Interviewer: The target is gamma-glutamylcyclotransferase from Thermodesulfobacteriota, possibly just one domain of it. Both chains are numbered sequentially.
Target sequence: MSERSPPSDCVFVYGTLKRGGRYHRRIAPFARAWAEGWVPGRLVDLGAYPGWVPGRGRVWGEVVRIEPAAEALAVLDDLEDYHGPGDPANLYERVRVRVETGTGPVEAWAYRYLGPTAGRRVVPGGRWPVGRPGLG
Starting nanobody: QVQLQESGGGLVQAGGSLRLSCAASGSSIIIYDMGWYRQAPGKQRELVAHSILLGYTTYADSVKGRFTISRDNAKNTVYLQMNSLKPEDTAVYYCNAERVKRRGTIYTYWGQGTQVTVSS

Here is the predicted structure of the unmutated complex.
């Protein structure tokens, strides 16, 4: 059987992977299209990066179409320390989400934070700042 | 943990070409920034070329237009094509792999090096 281009998929990014973000270069080679959107939840400030957790509110970010999806997800899983479903070493878990966009909902992968939130500030407006040096 | 093995070095006359290979094992190169460095006798190791994942490459000014870094992910191998070689390119060439985690930790891995000697 001849090889075909690997299938595409979408990822919702809400922190350091967004355009202008500290780790954007890790997703950029795979990115083919971008749209703004949001998912339900709270965005907590973890210092150099944010965490998306369950809760009331909206977390704003970008849906990106990635290709080839399998390679892109391998890179992102490594960055996010995701070792597969239920692994106790996971810092983030990769989940399927419905992202609300200006042109309707989009199904995507996203990384939800699993660590402690006690004492962490909620990011105002659910939007992680991008394009600023230093403190991320 | 990735292990890196360089090959393709040797003796070549000025103006000639060589292609270096860096075969990786133990881990896939798709999660690494890959690079080539070189060290001439009595000098510090210096960057020659970087390949950041699939799309972004950078080069030392002294090699721009002459050297090309590339990847073959299926063979888990990185190449350095070296054209228009000059005696000042004489050095041991090292393959490098770097892996960055979200917390900022950098894991760095090196090959053993391969000698390139360019005679006049």
């Amino acid at each position: 059987m001849s090889e075909r281009s690997p299938p595409s998929d979408c990822v919702f990014v809400y922190g350091t992977l967004k355009r202008g973000g500290r780790y954007h270069r890790r997703i950029a080679p795979f990115a083919r299209a971008w749209a703004e959107g949001w998912v339900p939840g709270r965005l907590v400030d973890l210092g150099a990066y944010p965490g998306w957790v369950p809760g009331r509110g909206r977390v704003w970010g970008e849906v990106v179409r990635i290709e080839p999806a399998a390679e892109a997800l391998a890179v992102l899983d490594d960055l996010e320390d995701y070792h597969g479903p239920g692994d106790p070493a996971n810092l983030y878990e990769r989940v399927r989400v419905r992202v609300e966009t200006g042109t309707g909902p989009v199904e995507a992968w996203a990384y939800r934070y699993l660590g402690p939130t006690a004492g962490r500030r909620v990011v105002p407006g659910g939007r992680w700042p991008v394009g600023r040096p230093g403190l991320g | 943990q990735v292990q890196l093995q360089e090959s393709g070095g040797g003796l070549v006359q000025a103006g000639g070409s060589l292609r270096l290979s860096c075969a990786a094992s133990g881990s896939s190169i798709i999660i690494y920034d890959m690079g080539w460095y070189r060290q001439a006798p009595g000098k510090q190791r210096e960057l020659v070329a970087h390949s950041i994942l699939l799309g972004y490459t950078t080069y030392a000014d002294s090699v721009k237009g002459r050297f090309t870094i590339s990847r073959d992910n299926a063979k888990n191998t990185v190449y350095l094509q070296m054209n228009s070689l000059k005696p000042e390119d004489t050095a041991v060439y090292y393959c490098n792999a770097e892996r960055v985690k979200r917390r900022g930790t950098i894991y760095t891995y090196w090959g053993q090096g391969t000698q390139v000697t360019v005679s006049s």
The structures and the binding changes discussed here all come from a computational model; none of them has been observed in an experiment.

Interviewer: Start with I31Y, in CDR1. Does it make this binder stickier to the target?

Designer: No, it is predicted to be about equally sticky, so the starting design remains the baseline. Ile31 rests on the target's Asp78, in a helix. Tyr31 still does, and adds contact with Ala74 and a hydrogen bond from its backbone to Arg26. Elsewhere, binder residues Arg99 and Val100 each lose a packing contact, which may offset the gain.

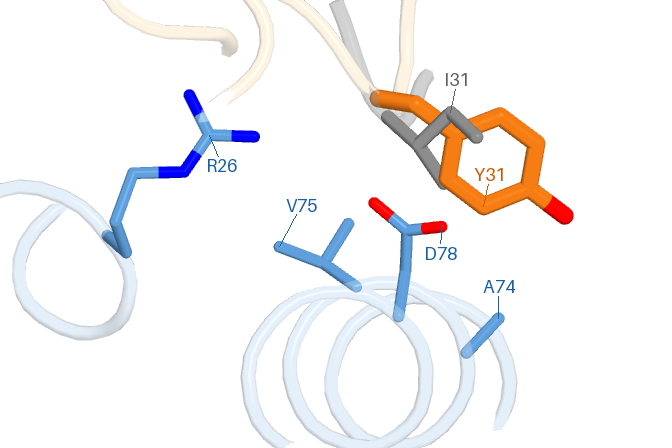
I31Y in close-up, with the old side chain gray, the new one orange and target residues Arg26, Ala74, Val75 and Asp78 blue. Throughout, dashed lines are the polar contacts of just the one model drawn; the text counts only contacts that most of the models share.

Interviewer: Next is L54I, in CDR2. Keep, cut, or indifferent?

Designer: Keep; predicted binding improves, and this mutant becomes the baseline. Leu54 sits against the target's Phe30, on a helix, and Ile54 touches the same residue. The two side chains are equally greasy and differ only in where they branch, so shape may matter here, though the contacts don't prove it.

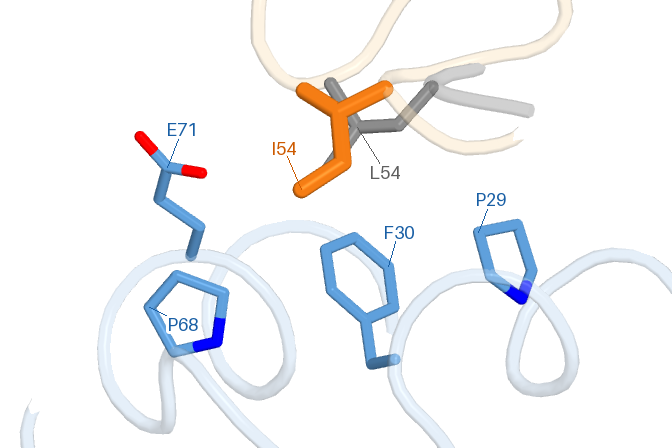
L54I beside target residues Pro29, Phe30, Pro68 and Glu71.

Interviewer: What does L53V, one position earlier, do to affinity for the target?

Designer: It reduces it, by a large margin in the prediction, so the baseline stands. Leu53 packs against Arg26, Pro29 and Val75 of the target. Val53 keeps the first two and picks up Phe30, but no longer reaches Val75. The likely reason is size: valine is shorter and fills less of the space between the helices.

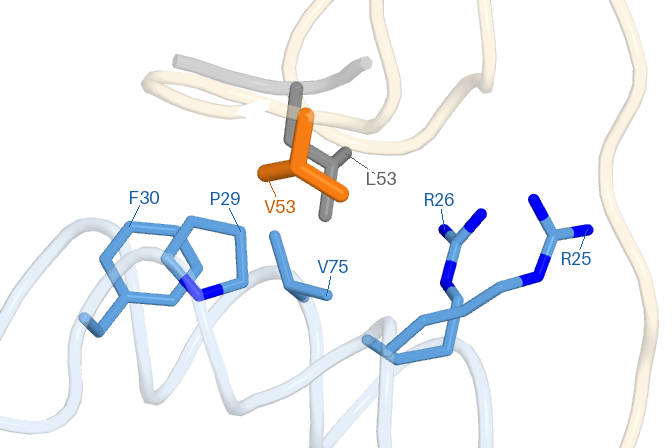
L53V with target residues Arg25, Arg26, Pro29, Phe30 and Val75.

Interviewer: Now R103T, in CDR3. Is the binder stickier with it?

Designer: Yes, stickier by prediction, and the baseline now carries L54I and R103T. Arg103 lies against Tyr49, in a target loop, and so does the much smaller Thr103. Binder residue Val100 also regains contact with Arg26. Perhaps a long, charged side chain earns little beside that tyrosine, but the local contact hardly changes, so the gain is only partly explained.

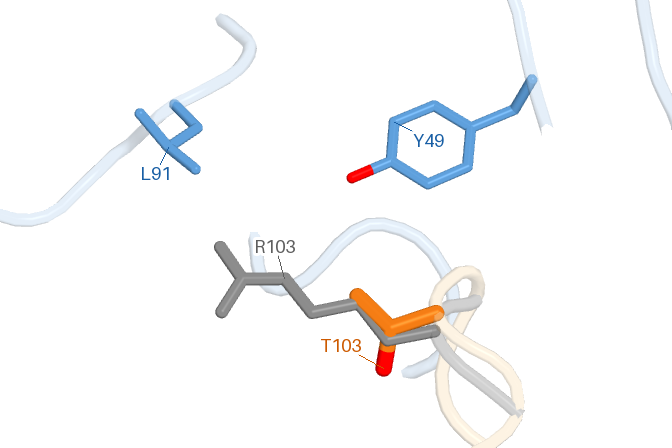
R103T facing target residues Tyr49 and Leu91.

Interviewer: L53V again, this time on the new baseline. What's your call?

Designer: Cut; binding is predicted to worsen, though the drop is plain rather than large this time. Leu53 holds Arg26 and Val75. Val53 holds Arg26 and Pro29, and once more the contact with Val75 is gone. Asp33 gains a salt bridge with the target's Arg25, yet that doesn't rescue the mutant. The shorter side chain remains the simplest explanation.

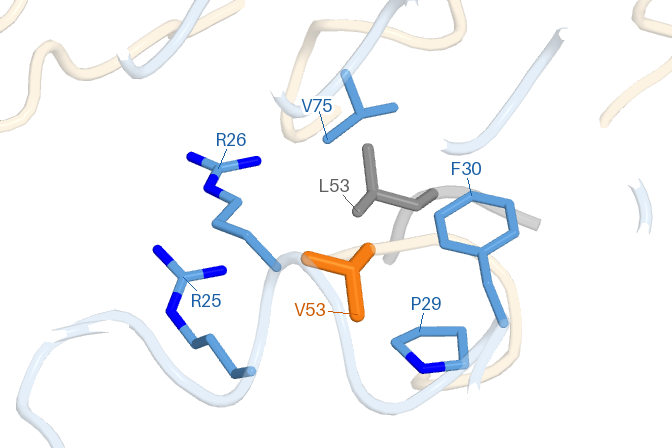
L53V on the updated baseline, with target residues Arg25, Arg26, Pro29, Phe30 and Val75.

Interviewer: And I54G, what does that do to affinity?

Designer: It is predicted to reduce it. Ile54 packs against Phe30, while Gly54 has no side chain to offer and only grazes Arg25 and Pro29. Losing that greasy contact is the probable cause. The baseline keeps Ile54.

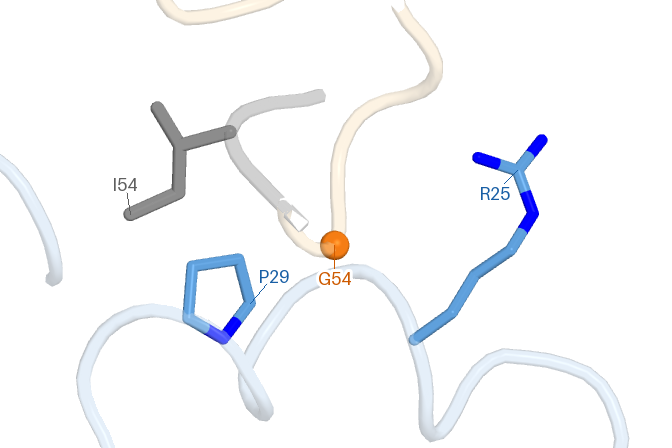
I54G near target residues Arg25 and Pro29, with the old binder laid onto the new pose.

Interviewer: Back to CDR1 for D33G. Stickier or not?

Designer: No, far less sticky in the prediction. Asp33 forms a salt bridge with the target's Arg26, and Gly33 merely brushes it. The backbone of Ile31 gains a hydrogen bond to the same arginine, but Ile54 loses Phe30. Removing a negative charge that faces a positive one probably costs the most. The baseline is unchanged.

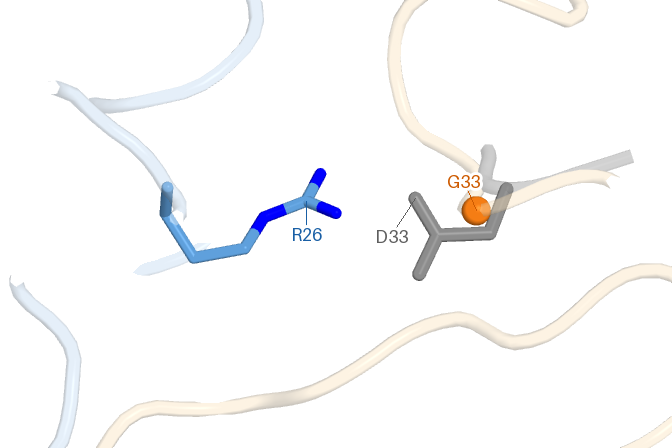
D33G opposite target residue Arg26.

Interviewer: Here two swaps come together in CDR2, I52E and I54L. Keep, cut, or indifferent?

Designer: Cut; the pair is predicted to bind far worse. Ile52 has no steady contact with the target, whereas Glu52 forms a salt bridge with Arg25. Residue 54 shifts from Phe30 to Pro29 as isoleucine becomes leucine. The new charge pair looks favorable, so the loss may lie with position 54, but this mutant alone can't separate them.

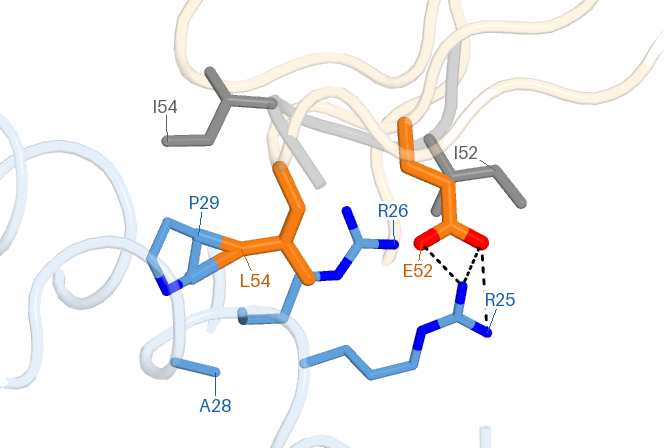
I52E and I54L near target residues Arg25, Arg26, Ala28 and Pro29, with the old binder laid onto the new pose.

Interviewer: R102L is in CDR3. What does it do to affinity?

Designer: The model has it reducing affinity. Arg102 packs among Tyr49, Leu79 and Tyr92, with a salt bridge to Glu80 and a hydrogen bond to Tyr92. Leu102 adds packing on Thr16 and Tyr23 and keeps the backbone hydrogen bonds with Leu79, but it can't make the polar links. Their loss plausibly outweighs the extra greasy contact, so the baseline keeps Arg102.

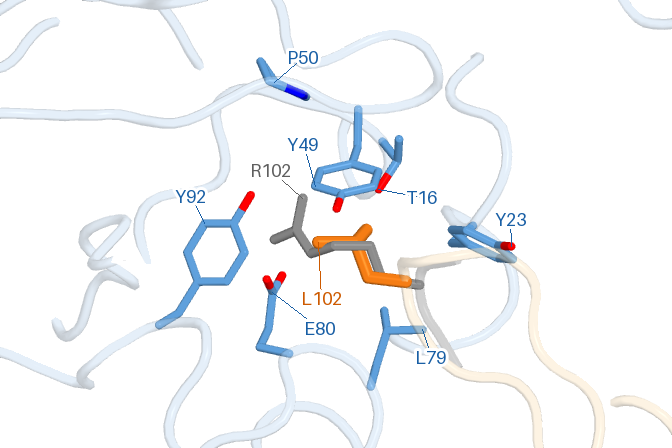
R102L among target residues Thr16, Tyr23, Tyr49, Pro50, Leu79, Glu80 and Tyr92.

Interviewer: Now I54L by itself. Does it make the binder stickier?

Designer: No, far less sticky by prediction. Leu54 still packs against Phe30, just as Ile54 does. The only listed loss is Ile31's contact with Ala74, too little to explain so large a drop. It fits the earlier gain from L54I, and suggests that this swap did much of the harm in the previous pair.

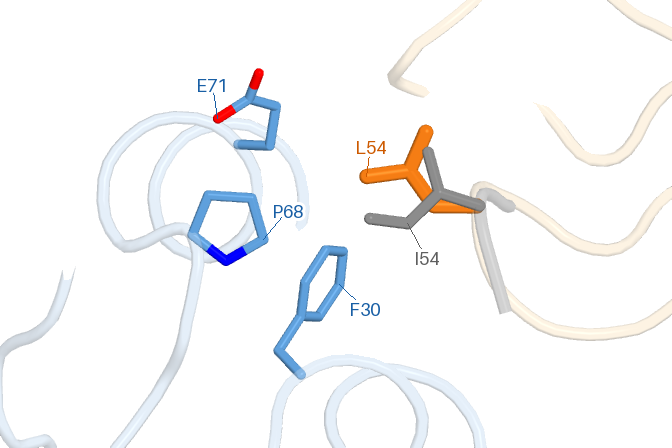
I54L beside target residues Phe30, Pro68 and Glu71.

Interviewer: Same position, I54F. Your call?

Designer: Cut; predicted binding worsens greatly. Phe54 touches both Pro29 and Phe30, where Ile54 touches only Phe30, so more contact doesn't mean better binding here. The ring may simply be too bulky for this spot. Ile54 stays in the baseline.

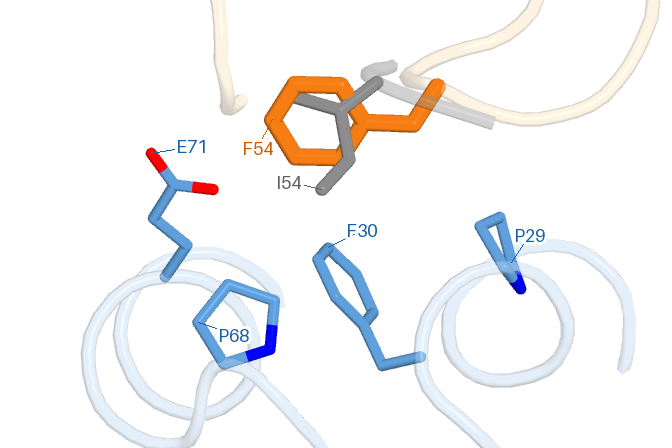
I54F with target residues Pro29, Phe30, Pro68 and Glu71.

Interviewer: Another pair: G55E in CDR2 and G104L in CDR3. What happens to affinity?

Designer: The prediction is a reduction. Gly55 barely meets Pro29, and Glu55 packs against it. Gly104 gives a backbone hydrogen bond to Tyr23, which Leu104 replaces with side-chain packing on the same residue. Losing that hydrogen bond could hurt, but neither swap is tested alone, so the blame can't be assigned.

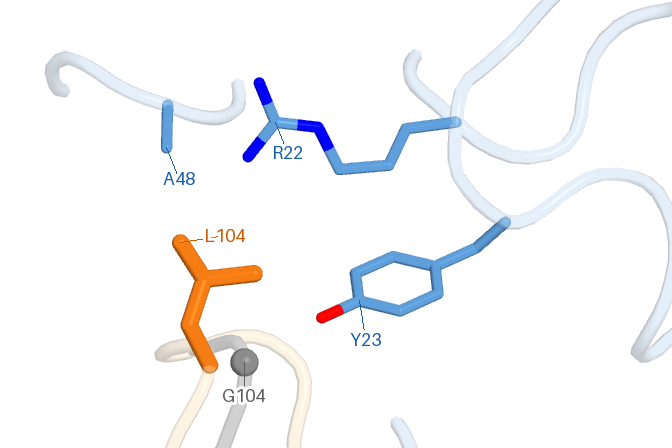
G104L, from the pair with G55E, near target residues Arg22, Tyr23 and Ala48.

Interviewer: I52E returns, now paired with R102M. Stickier?

Designer: Yes, stickier in the prediction, and both swaps join the baseline. Glu52 forms salt bridges with Arg25 and Arg26, where Ile52 had no steady contact. Met102 gives up Arg102's salt bridge to Glu80 and hydrogen bond to Tyr92, but packs on Thr16, Tyr23, Tyr49, Leu79 and Glu80 and keeps the backbone bonds with Leu79. The new charge pairing may help offset the polar loss at 102, though the two effects aren't separated.

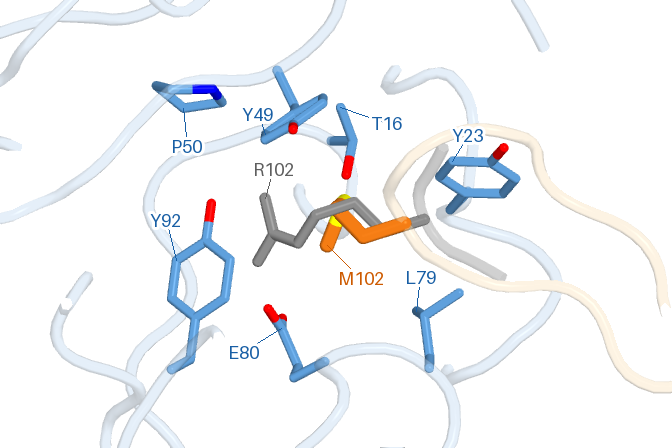
R102M, from the pair with I52E, among target residues Thr16, Tyr23, Tyr49, Pro50, Leu79, Glu80 and Tyr92.

Interviewer: On that baseline, T103L. Keep, cut, or indifferent?

Designer: Cut; binding is predicted to be far worse. Leu103 packs on Tyr49 just as Thr103 does, and the only listed loss is Ile31's contact with Ala74. The contacts don't account for the size of the drop. Leucine is bulkier and greasier than threonine, so this spot may prefer something small and polar.

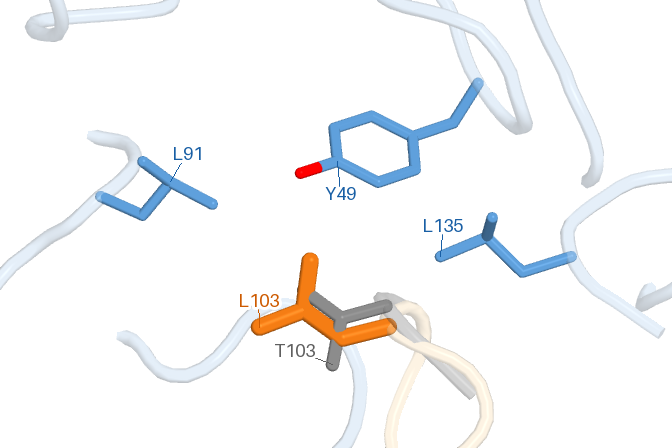
T103L near target residues Tyr49, Leu91 and Leu135.

Interviewer: What does Y56N, in CDR2, do to affinity?

Designer: It cuts it heavily, according to the model. Tyr56 packs against Arg25 and Pro29, while Asn56 has no steady contact with the target. Glu52 also loses its salt bridge with Arg26. Asparagine is probably too small to replace the broad aromatic ring, so Tyr56 stays.

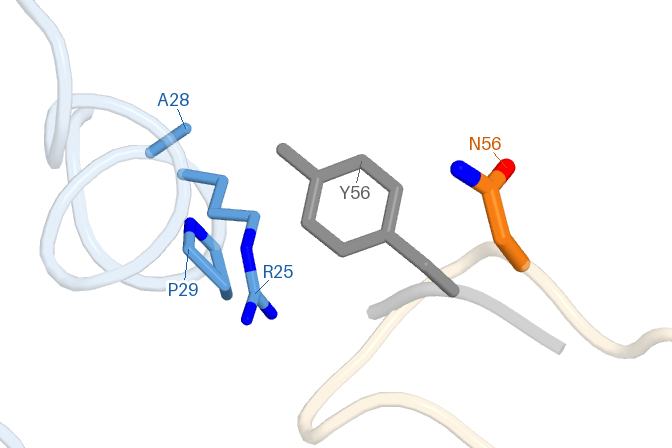
Y56N beside target residues Arg25, Ala28 and Pro29.

Interviewer: Position 53 once more, with L53F. Is it stickier?

Designer: No, far less sticky by prediction. Phe53 keeps Val75 and gains Pro29 and Phe30, but gives up Arg26. Nearby, Glu52 loses its salt bridge with Arg26 and Tyr56 its contact with Pro29. The larger ring perhaps crowds its neighbors. The baseline keeps Leu53.

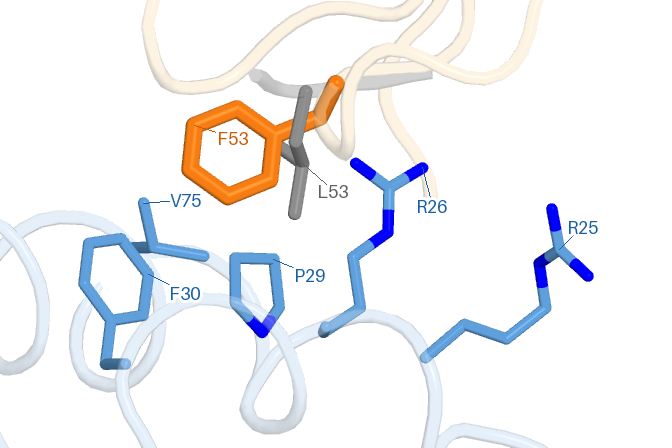
L53F with target residues Arg25, Arg26, Pro29, Phe30 and Val75.

Interviewer: And E52R?

Designer: Cut; predicted binding worsens by a wide margin. Glu52 bridges Arg25 and Arg26, whereas Arg52 puts a positive charge close to Arg25. Ile54 loses Phe30, and Tyr56 loses Arg25 and Pro29. Repulsion between like charges is the likely cause, so Glu52 stays.

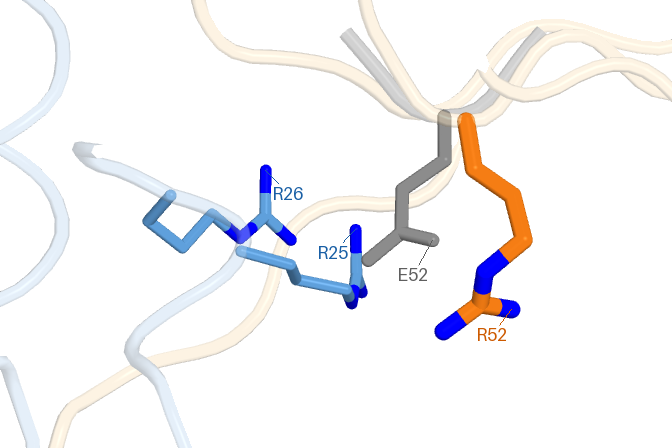
E52R facing target residues Arg25 and Arg26.

Interviewer: One more CDR3 pair, R99L with G104R. What does it do to affinity?

Designer: It lowers it greatly in the prediction. Arg99 has a salt bridge with Asp78, and Leu99 can only pack there. Arg104 gains packing on Arg22 and Leu135 and a hydrogen bond to Leu135's backbone, but its charge sits close to that of Arg22. Lost attraction and new repulsion could both contribute; the pair doesn't say which dominates.

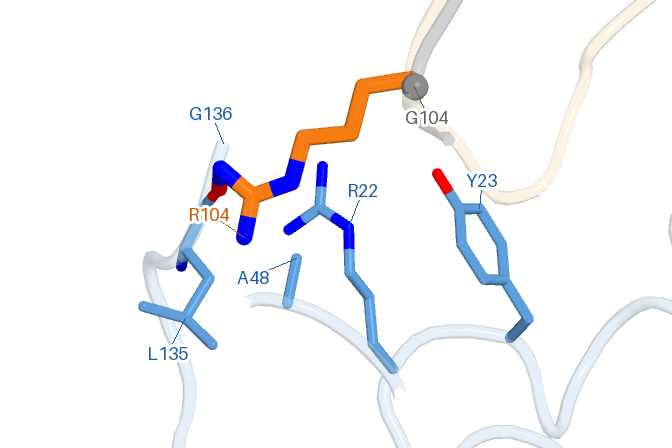
G104R, from the pair with R99L, near target residues Arg22, Tyr23, Ala48, Leu135 and Gly136.

Interviewer: Which design comes out on top?

Designer: The baseline with L54I, R103T, I52E and R102M. It is predicted to bind far better than the starting nanobody.
Best design: QVQLQESGGGLVQAGGSLRLSCAASGSSIIIYDMGWYRQAPGKQRELVAHSELIGYTTYADSVKGRFTISRDNAKNTVYLQMNSLKPEDTAVYYCNAERVKMTGTIYTYWGQGTQVTVSS

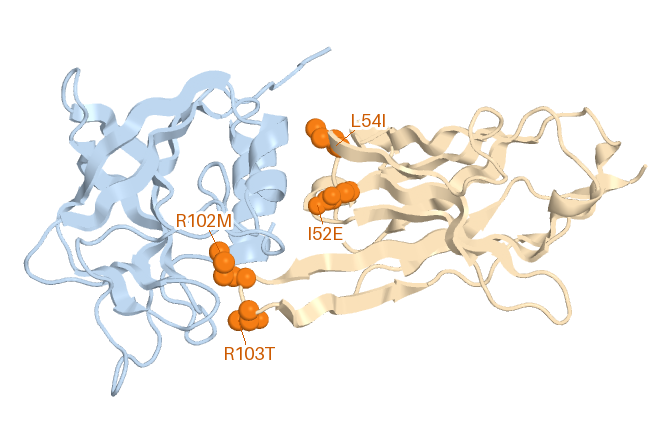
The whole complex, with the target pale blue, the binder pale orange and the side chains that differ from the start shown as orange spheres.

Interviewer: So what does this target want from a binder?

Designer: The predictions favor negative charge facing Arg25 and Arg26. Asp33 is supported by its own test; Glu52 is backed by the failure of E52R, although its arrival was never isolated from R102M. Beside them, position 53 favors leucine over both shorter valine and bulkier phenylalanine. Position 54 favors isoleucine against Phe30, with glycine, leucine and phenylalanine all predicted to be worse. Tyr56 should keep its broad ring over Arg25 and Pro29.

In CDR3, Thr103 is favored beside Tyr49 over both arginine and leucine. Position 102 is less settled: methionine does well alongside Glu52, while leucine without it falls short of arginine. Arg99 and Lys101 put positive charge near Asp78, and Lys101 also reaches Asp81. That pairing makes sense, but Arg99 was changed only in a pair and Lys101 never. Gly104 is best left alone for now, since both replacements came in losing pairs.

What to avoid is positive charge near Arg25, probably also near Arg22, and extra bulk added merely to touch more of the surface.